The target is a universal stress protein from Planctomycetia, possibly a single domain of it. The binder, a nanobody, addresses a site made of helix and loop surfaces. No design here has been made or assayed, so all structures and outcomes are computed.

Target sequence: MSLFTGKALVVPWDFSEMSQASLQKAIDCVDDPSLIRVVHVATLPPAGEPGVLWGTVTEDSIAEHCQESFAKYCQGKPGYDRVTFTTLFGDPGSQITEYAENENAELIIISSHGHTGLAHLFIGSVAERVVRLAHCPVLVLRS

Starting nanobody: EVQLVESGGGLVQAGGSLRLSCVASGITIDLFWVAWYRQPPGNERDWVATISGEGTAYADSVKGRFTVSRDNAKNTLYLQMNSLEPEDTATYYCWDRILNIWGQGTLVTVSS

Co-folded model of the target and the binder:
Amino acid sequence: MSLFTGKALVVPWDFSEMSQASLQKAIDCVDDPSLIRVVHVATLPPAGEPGVLWGTVTEDSIAEHCQESFAKYCQGKPGYDRVTFTTLFGDPGSQITEYAENENAELIIISSHGHTGLAHLFIGSVAERVVRLAHCPVLVLRS
Amino acid sequence: EVQLVESGGGLVQAGGSLRLSCVASGITIDLFWVAWYRQPPGNERDWVATISGEGTAYADSVKGRFTVSRDNAKNTLYLQMNSLEPEDTATYYCWDRILNIWGQGTLVTVSS
Repeated sequence: MSLFTGKALVVPWDFSEMSQASLQKAIDCVDDPSLIRVVHVATLPPAGEPGVLWGTVTEDSIAEHCQESFAKYCQGKPGYDRVTFTTLFGDPGSQITEYAENENAELIIISSHGHTGLAHLFIGSVAERVVRLAHCPVLVLRS
Repeated sequence: EVQLVESGGGLVQAGGSLRLSCVASGITIDLFWVAWYRQPPGNERDWVATISGEGTAYADSVKGRFTVSRDNAKNTLYLQMNSLEPEDTATYYCWDRILNIWGQGTLVTVSS
């Protein structure tokens, strides 16, 4: 049984265990995993790094590596072979929310940043920006 | 959750050697595009060396003396530093470009 209307679900992905939980939640929520759009946002390194300046590391080679790594993660997991994976470049908060709008997503499922240990940050900076900028519902998974 | 942790820093005499390690934990992706940076006392963070699936590159100031390598079976990046000079004194950081995360740093002090 699906709780959603057949529109896309966006799952931000950073290759961490927390983003794994977000993807599994999305898988659990839909009948058709092909509705799930997994997105990773990469940034360029600081200015002066030779790989970028000389073109030996490109957006395409980064995206290919991310795709291959995600595909390895998905091997043997029911439903995971049907999700889509996209690498974007830029600021994670704005790129995730813009992507969700462009895909007409009905939900973004994102992990909170539970990194502080000191409990003074209840939500990570990317998740906070996504909640603030998104024009669709955001489900924040807390560890 | 995802962490890079540097180790191997310390006090060494000029002309000496150190091997730094950067261990990645909590990740599900092989180290692909990773780099060493250093921040001398009172200065900005400077690039030192990079390793990617397409090779290695080094800042001119360390070329021939430093070697970067990785061991993906251990999720570890290494920096072998030889012929150390006092100007190599800095906090050394590793950075994973794919994950866009930095380690906390390890201090290297080279005395004359």

Numbering runs sequentially along each chain and follows no antibody scheme. At the start, the binder's CDR1 lies along target F15, H65 and S69 and reaches the loop around P45. CDR3 touches target F15, P45 and I62, and framework W47 meets target P50.

## Step 1: I98L

Binder I98, in CDR3, rests against target I62. Changing it to leucine is expected to help, and the variant becomes the current lead. L98 still touches I62, while binder I101 gains target H115 and binder R97 leaves target P45. Moving the side-chain branch away from the backbone may let CDR3 settle better, though the local contacts do not show why.

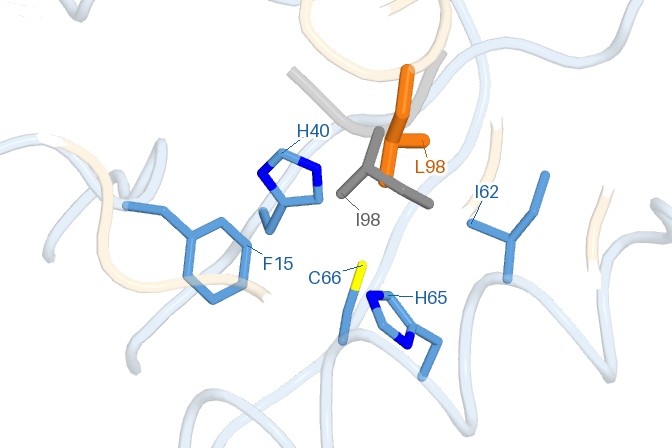
I98L with target F15, H40, I62, H65 and C66; close-ups show the old side chain in gray, the new one in orange and target residues in blue. Only one of the repeated predictions is pictured each time, with dashes for its possible hydrogen bonds; a bond that most other predictions lack is treated as absent in the text.

## Step 2: S52T

In CDR2, binder S52 hydrogen-bonds to target T56 through both backbone and side chain. Threonine here is expected to hurt badly. No reliable bound arrangement emerges for the variant. The hydroxyl is retained, so the added methyl group may crowd a close approach to the target loop.

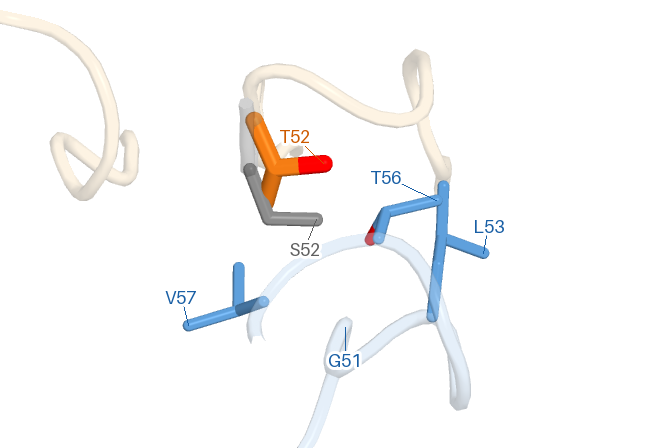
S52T laid onto the earlier design's pose, with target G51, L53, T56 and V57.

## Step 3: F32L

Binder F32, in CDR1, lies against the target helix at S61, I62 and H65. A large loss in binding is expected from leucine, and the variant cannot be placed on the target with confidence. Leucine is hydrophobic too, but probably cannot cover this surface as a broad, flat ring does.

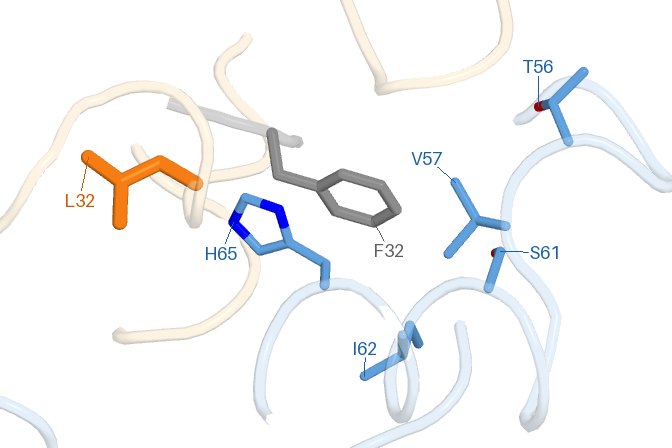
F32L laid onto the earlier design's pose, with target V57, S61, I62 and H65.

## Step 4: W33Y

Binder W33, also in CDR1, touches target P45 and V57. Tyrosine is expected to help, so it joins L98 in the current lead. The binder repositions, with Y33 hydrogen-bonding to target E49 and lying against E49, V57 and I62. Framework Y37 also bonds to E49 and touches target P46, while framework W47 gains E49.

The move costs binder T28 its backbone-to-backbone bond with target F15, and binder D30 its bond to target H65 and salt bridge with K72. Tyrosine probably suits the spot because its ring preserves hydrophobic contact while its hydroxyl reaches the carboxylate.

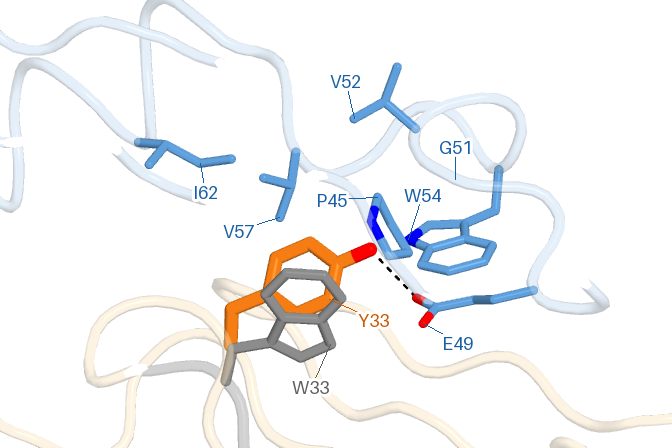
W33Y with target P45, E49, V52, V57 and I62.

## Step 5: T28L

Binder T28, in CDR1, hydrogen-bonds to the backbone of target F15. The substitution to leucine is expected to help and is carried forward with L98 and Y33. L28 gives up that bond and nestles against target F15, Q20 and Y73, while binder L98 gains target H40. Covering this largely aromatic patch seems to be worth more than the polar contact.

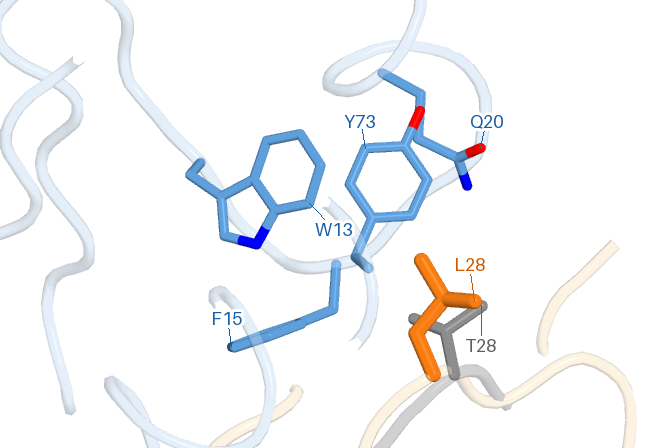
T28L with target W13, F15, Q20 and Y73.

## Step 6: L99I

In CDR3, binder L99 touches target F15 and H115. Its isomer isoleucine is expected to hurt considerably. I99 makes only a backbone hydrogen bond to H115, and the binder shifts, loosening Y33 from target E49 and I62 and Y37 from target P46. Branching beside the backbone may keep the side chain from reaching F15.

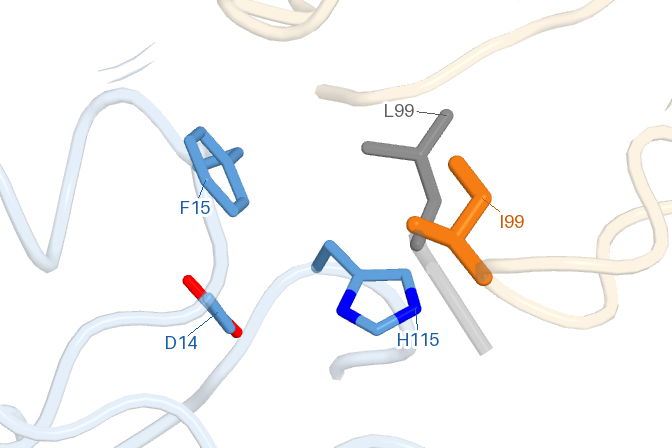
L99I with target D14, F15 and H115.

## Step 7: L98I

Binder L98 now lies against target H40 and C66, with a backbone hydrogen bond to H40. Returning to isoleucine is expected to hurt, so leucine stays. I98 keeps those contacts and adds target F15 and I62, which leaves the loss unexplained by contacts. The result agrees with step 1 and suggests that side-chain shape matters here.

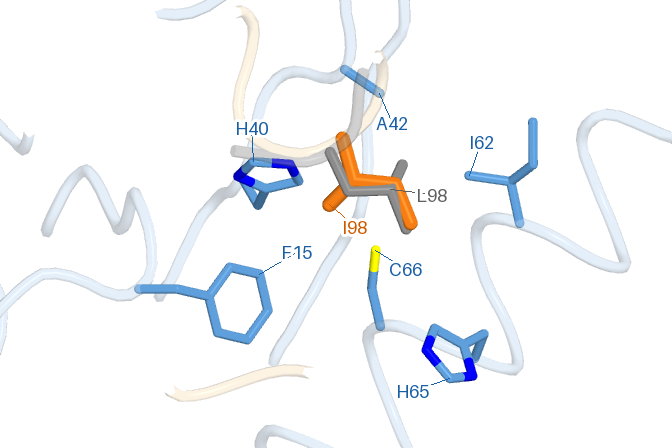
L98I with target F15, H40, I62 and C66.

## Step 8: A57Y

Binder A57, in CDR2, has no lasting contact with the target. Placing tyrosine there is expected to hurt severely. Y57 reaches target W54, but the binder moves, F32 and Y33 both lose target I62, and Y33 no longer lies against target E49. The new aromatic contact apparently pulls or pushes the binder off a better fit.

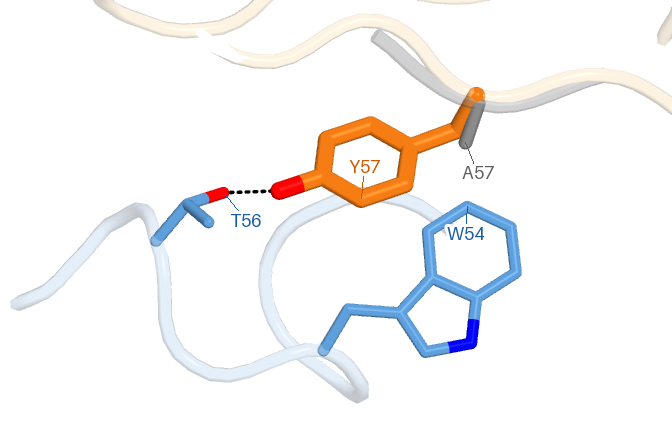
A57Y with target W54 and T56, the old binder laid onto the new pose.

## Step 9: N100D

Binder N100, in CDR3, touches target T43. Aspartate, similar in shape but charged, is expected to do substantial harm. D100 finds no stable partner. Binder R97 gains a salt bridge with target E49, but binder Y33, Y37 and W47 lose contacts along the target's P46–E49 stretch. An unpaired negative charge may be costly so near the interface.

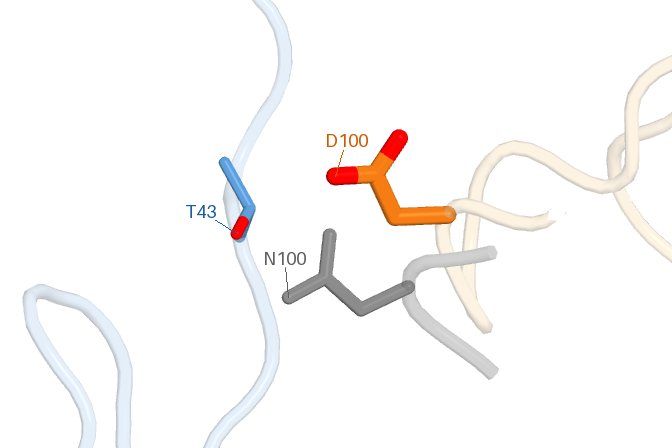
N100D with target T43.

## Step 10: T50Y

In CDR2, binder T50 sits against target E49 and hydrogen-bonds to it. Tyrosine is expected to hurt a great deal. Y50 meets target P50 instead, and the binder shifts, with F32 losing target I62, Y37 losing P46 and W47 losing G48. The longer side chain probably carries its hydroxyl past the carboxylate and crowds the loop.

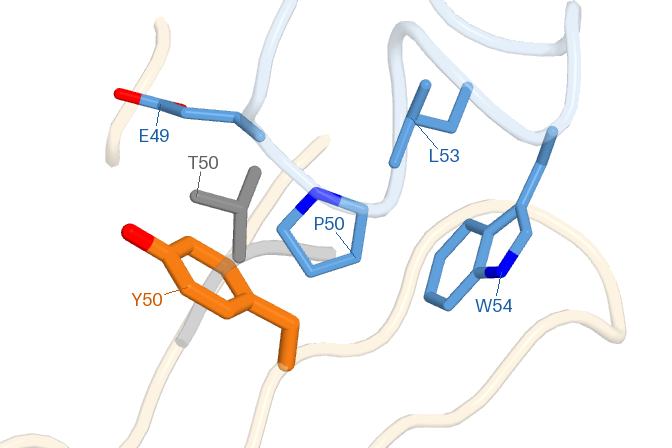
T50Y with target E49, P50, L53 and W54.

## Step 11: F32H

Binder F32 in the current lead covers target V57, I62 and H65. With histidine, binding is expected to suffer heavily, and no dependable pose is found. Histidine is flat but smaller and more polar. Together with step 3, this suggests that the position needs both a ring and a sizeable nonpolar face.

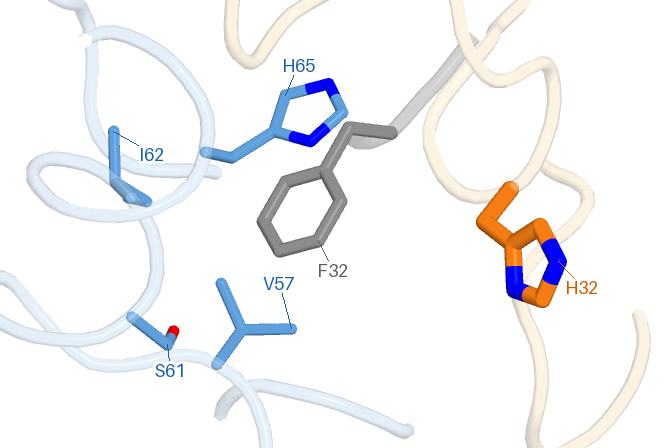
F32H with target V57, S61, I62 and H65.

## Step 12: S52K

Binder S52 now rests against target V57. Lysine is expected to hurt sharply. K52 still touches V57, but the binder is displaced, separating F32 and Y33 from target I62 and loosening Y33 from target E49. Since threonine also fares poorly, there may be little room for anything beyond serine.

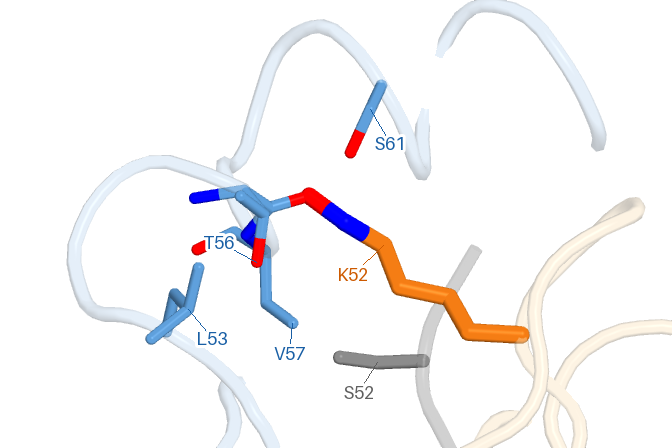
S52K with target L53, T56, V57 and S61.

## Step 13: I29L

Binder I29, in CDR1, fits among target F15, H65, C66 and S69. The change to leucine is expected to hurt greatly. L29 retains only F15 and S69, while binder L98 loses target H40 and binder T50 loosens from target E49. Isoleucine's branching seems to fill this recess better, the opposite of the preference at binder positions 98 and 99.

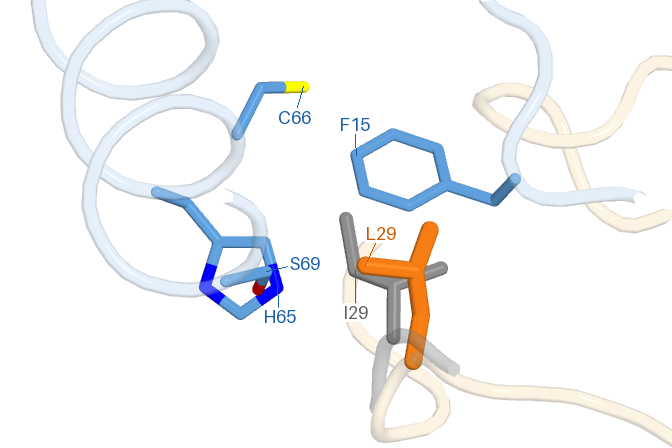
I29L with target F15, H65, C66 and S69.

## Step 14: L99F

Binder L99, between target F15 and H115, is replaced by phenylalanine. The expected harm is large. F99 keeps F15 but trades H115 for target S69, and binder I29 loses F15 while L28 loses target Q20. The ring may intrude on space that CDR1 uses. As with isoleucine, a different hydrophobic shape fails to span F15 and H115.

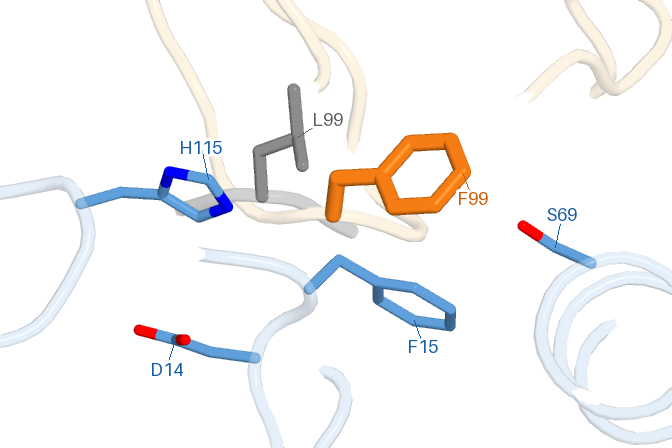
L99F with target D14, F15, S69 and H115.

## Step 15: A57K

Binder A57, still without a consistent target partner, becomes lysine. This is expected to hurt markedly. K57 touches target G51 and L53 as the binder shifts. Binder D30 regains its salt bridge with target K72, but Y33 loses close contact with target E49 and I62, and Y37 with P46. Tyrosine and lysine disrupt the fit similarly, which points to size as the problem.

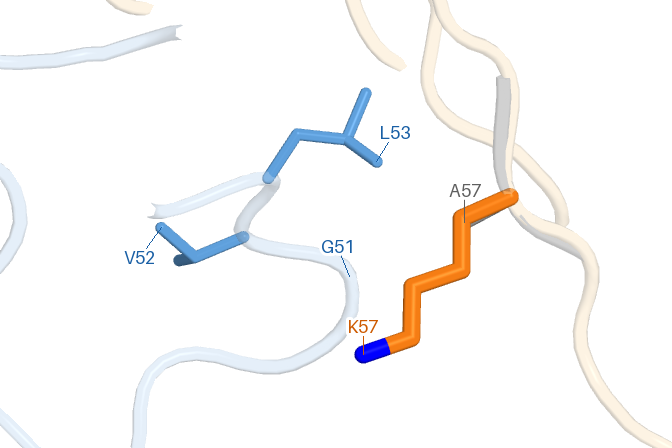
A57K with target G51, V52 and L53, the old binder laid onto the new pose.

## Step 16: I29W

Binder I29, in its recess of target F15, H65, C66 and S69, is changed to tryptophan. The substitution is expected to hurt, though less than leucine does. W29 reaches the same target residues, but the pose shifts and binder L28 leaves target F15, Q20 and Y73 for K72. The large ring probably fills the recess at its neighbour's expense.

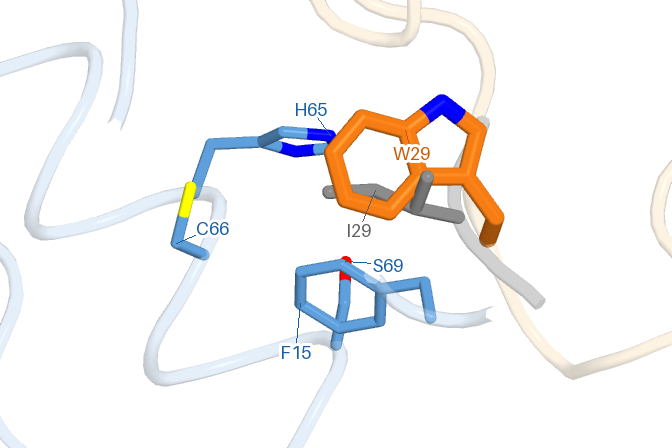
I29W with target F15, H65, C66 and S69.

## What the target wants

The best design overall is the lead from step 5, carrying T28L, W33Y and I98L. It is predicted to bind far better than the starting nanobody, with a confidently modelled interface.

Final sequence: EVQLVESGGGLVQAGGSLRLSCVASGILIDLFYVAWYRQPPGNERDWVATISGEGTAYADSVKGRFTVSRDNAKNTLYLQMNSLEPEDTATYYCWDRLLNIWGQGTLVTVSS

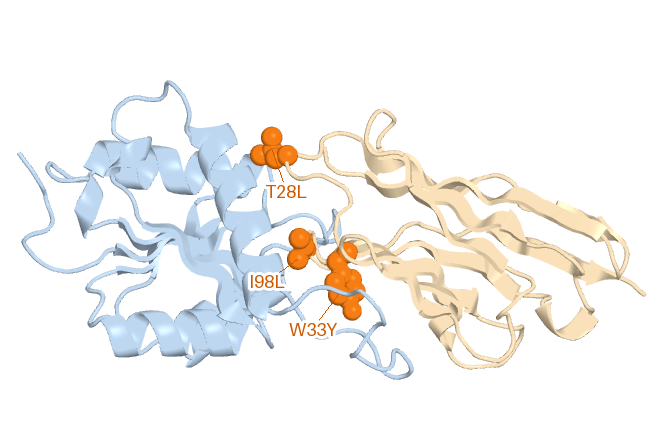
The final complex, with the target in pale blue, the binder in pale orange and the side chains that differ from the start as orange spheres.

The predictions favor closely fitted hydrophobic side chains around target F15 and the I62–S69 helix. On the binder, that means leucine at 28, isoleucine at 29, phenylalanine at 32, and leucine at 98 and 99. Shape matters as well as hydrophobicity, since leucine and isoleucine are not interchangeable at 29, 98 or 99.

At the target's P45–P50 loop, the favored design offers hydroxyl groups to E49 from binder Y33, Y37 and T50. Aromatic binder residues W47, W95 and W102 lie against the loop's prolines, although these positions are not varied.

The predictions also favor small CDR2 residues (T50, S52 and A57) and neutral asparagine at binder position 100. They argue against added bulk in CDR2, a negative charge at 100, and new peripheral contacts that draw binder F32 and Y33 away from target I62 or loosen the hold on the E49 loop.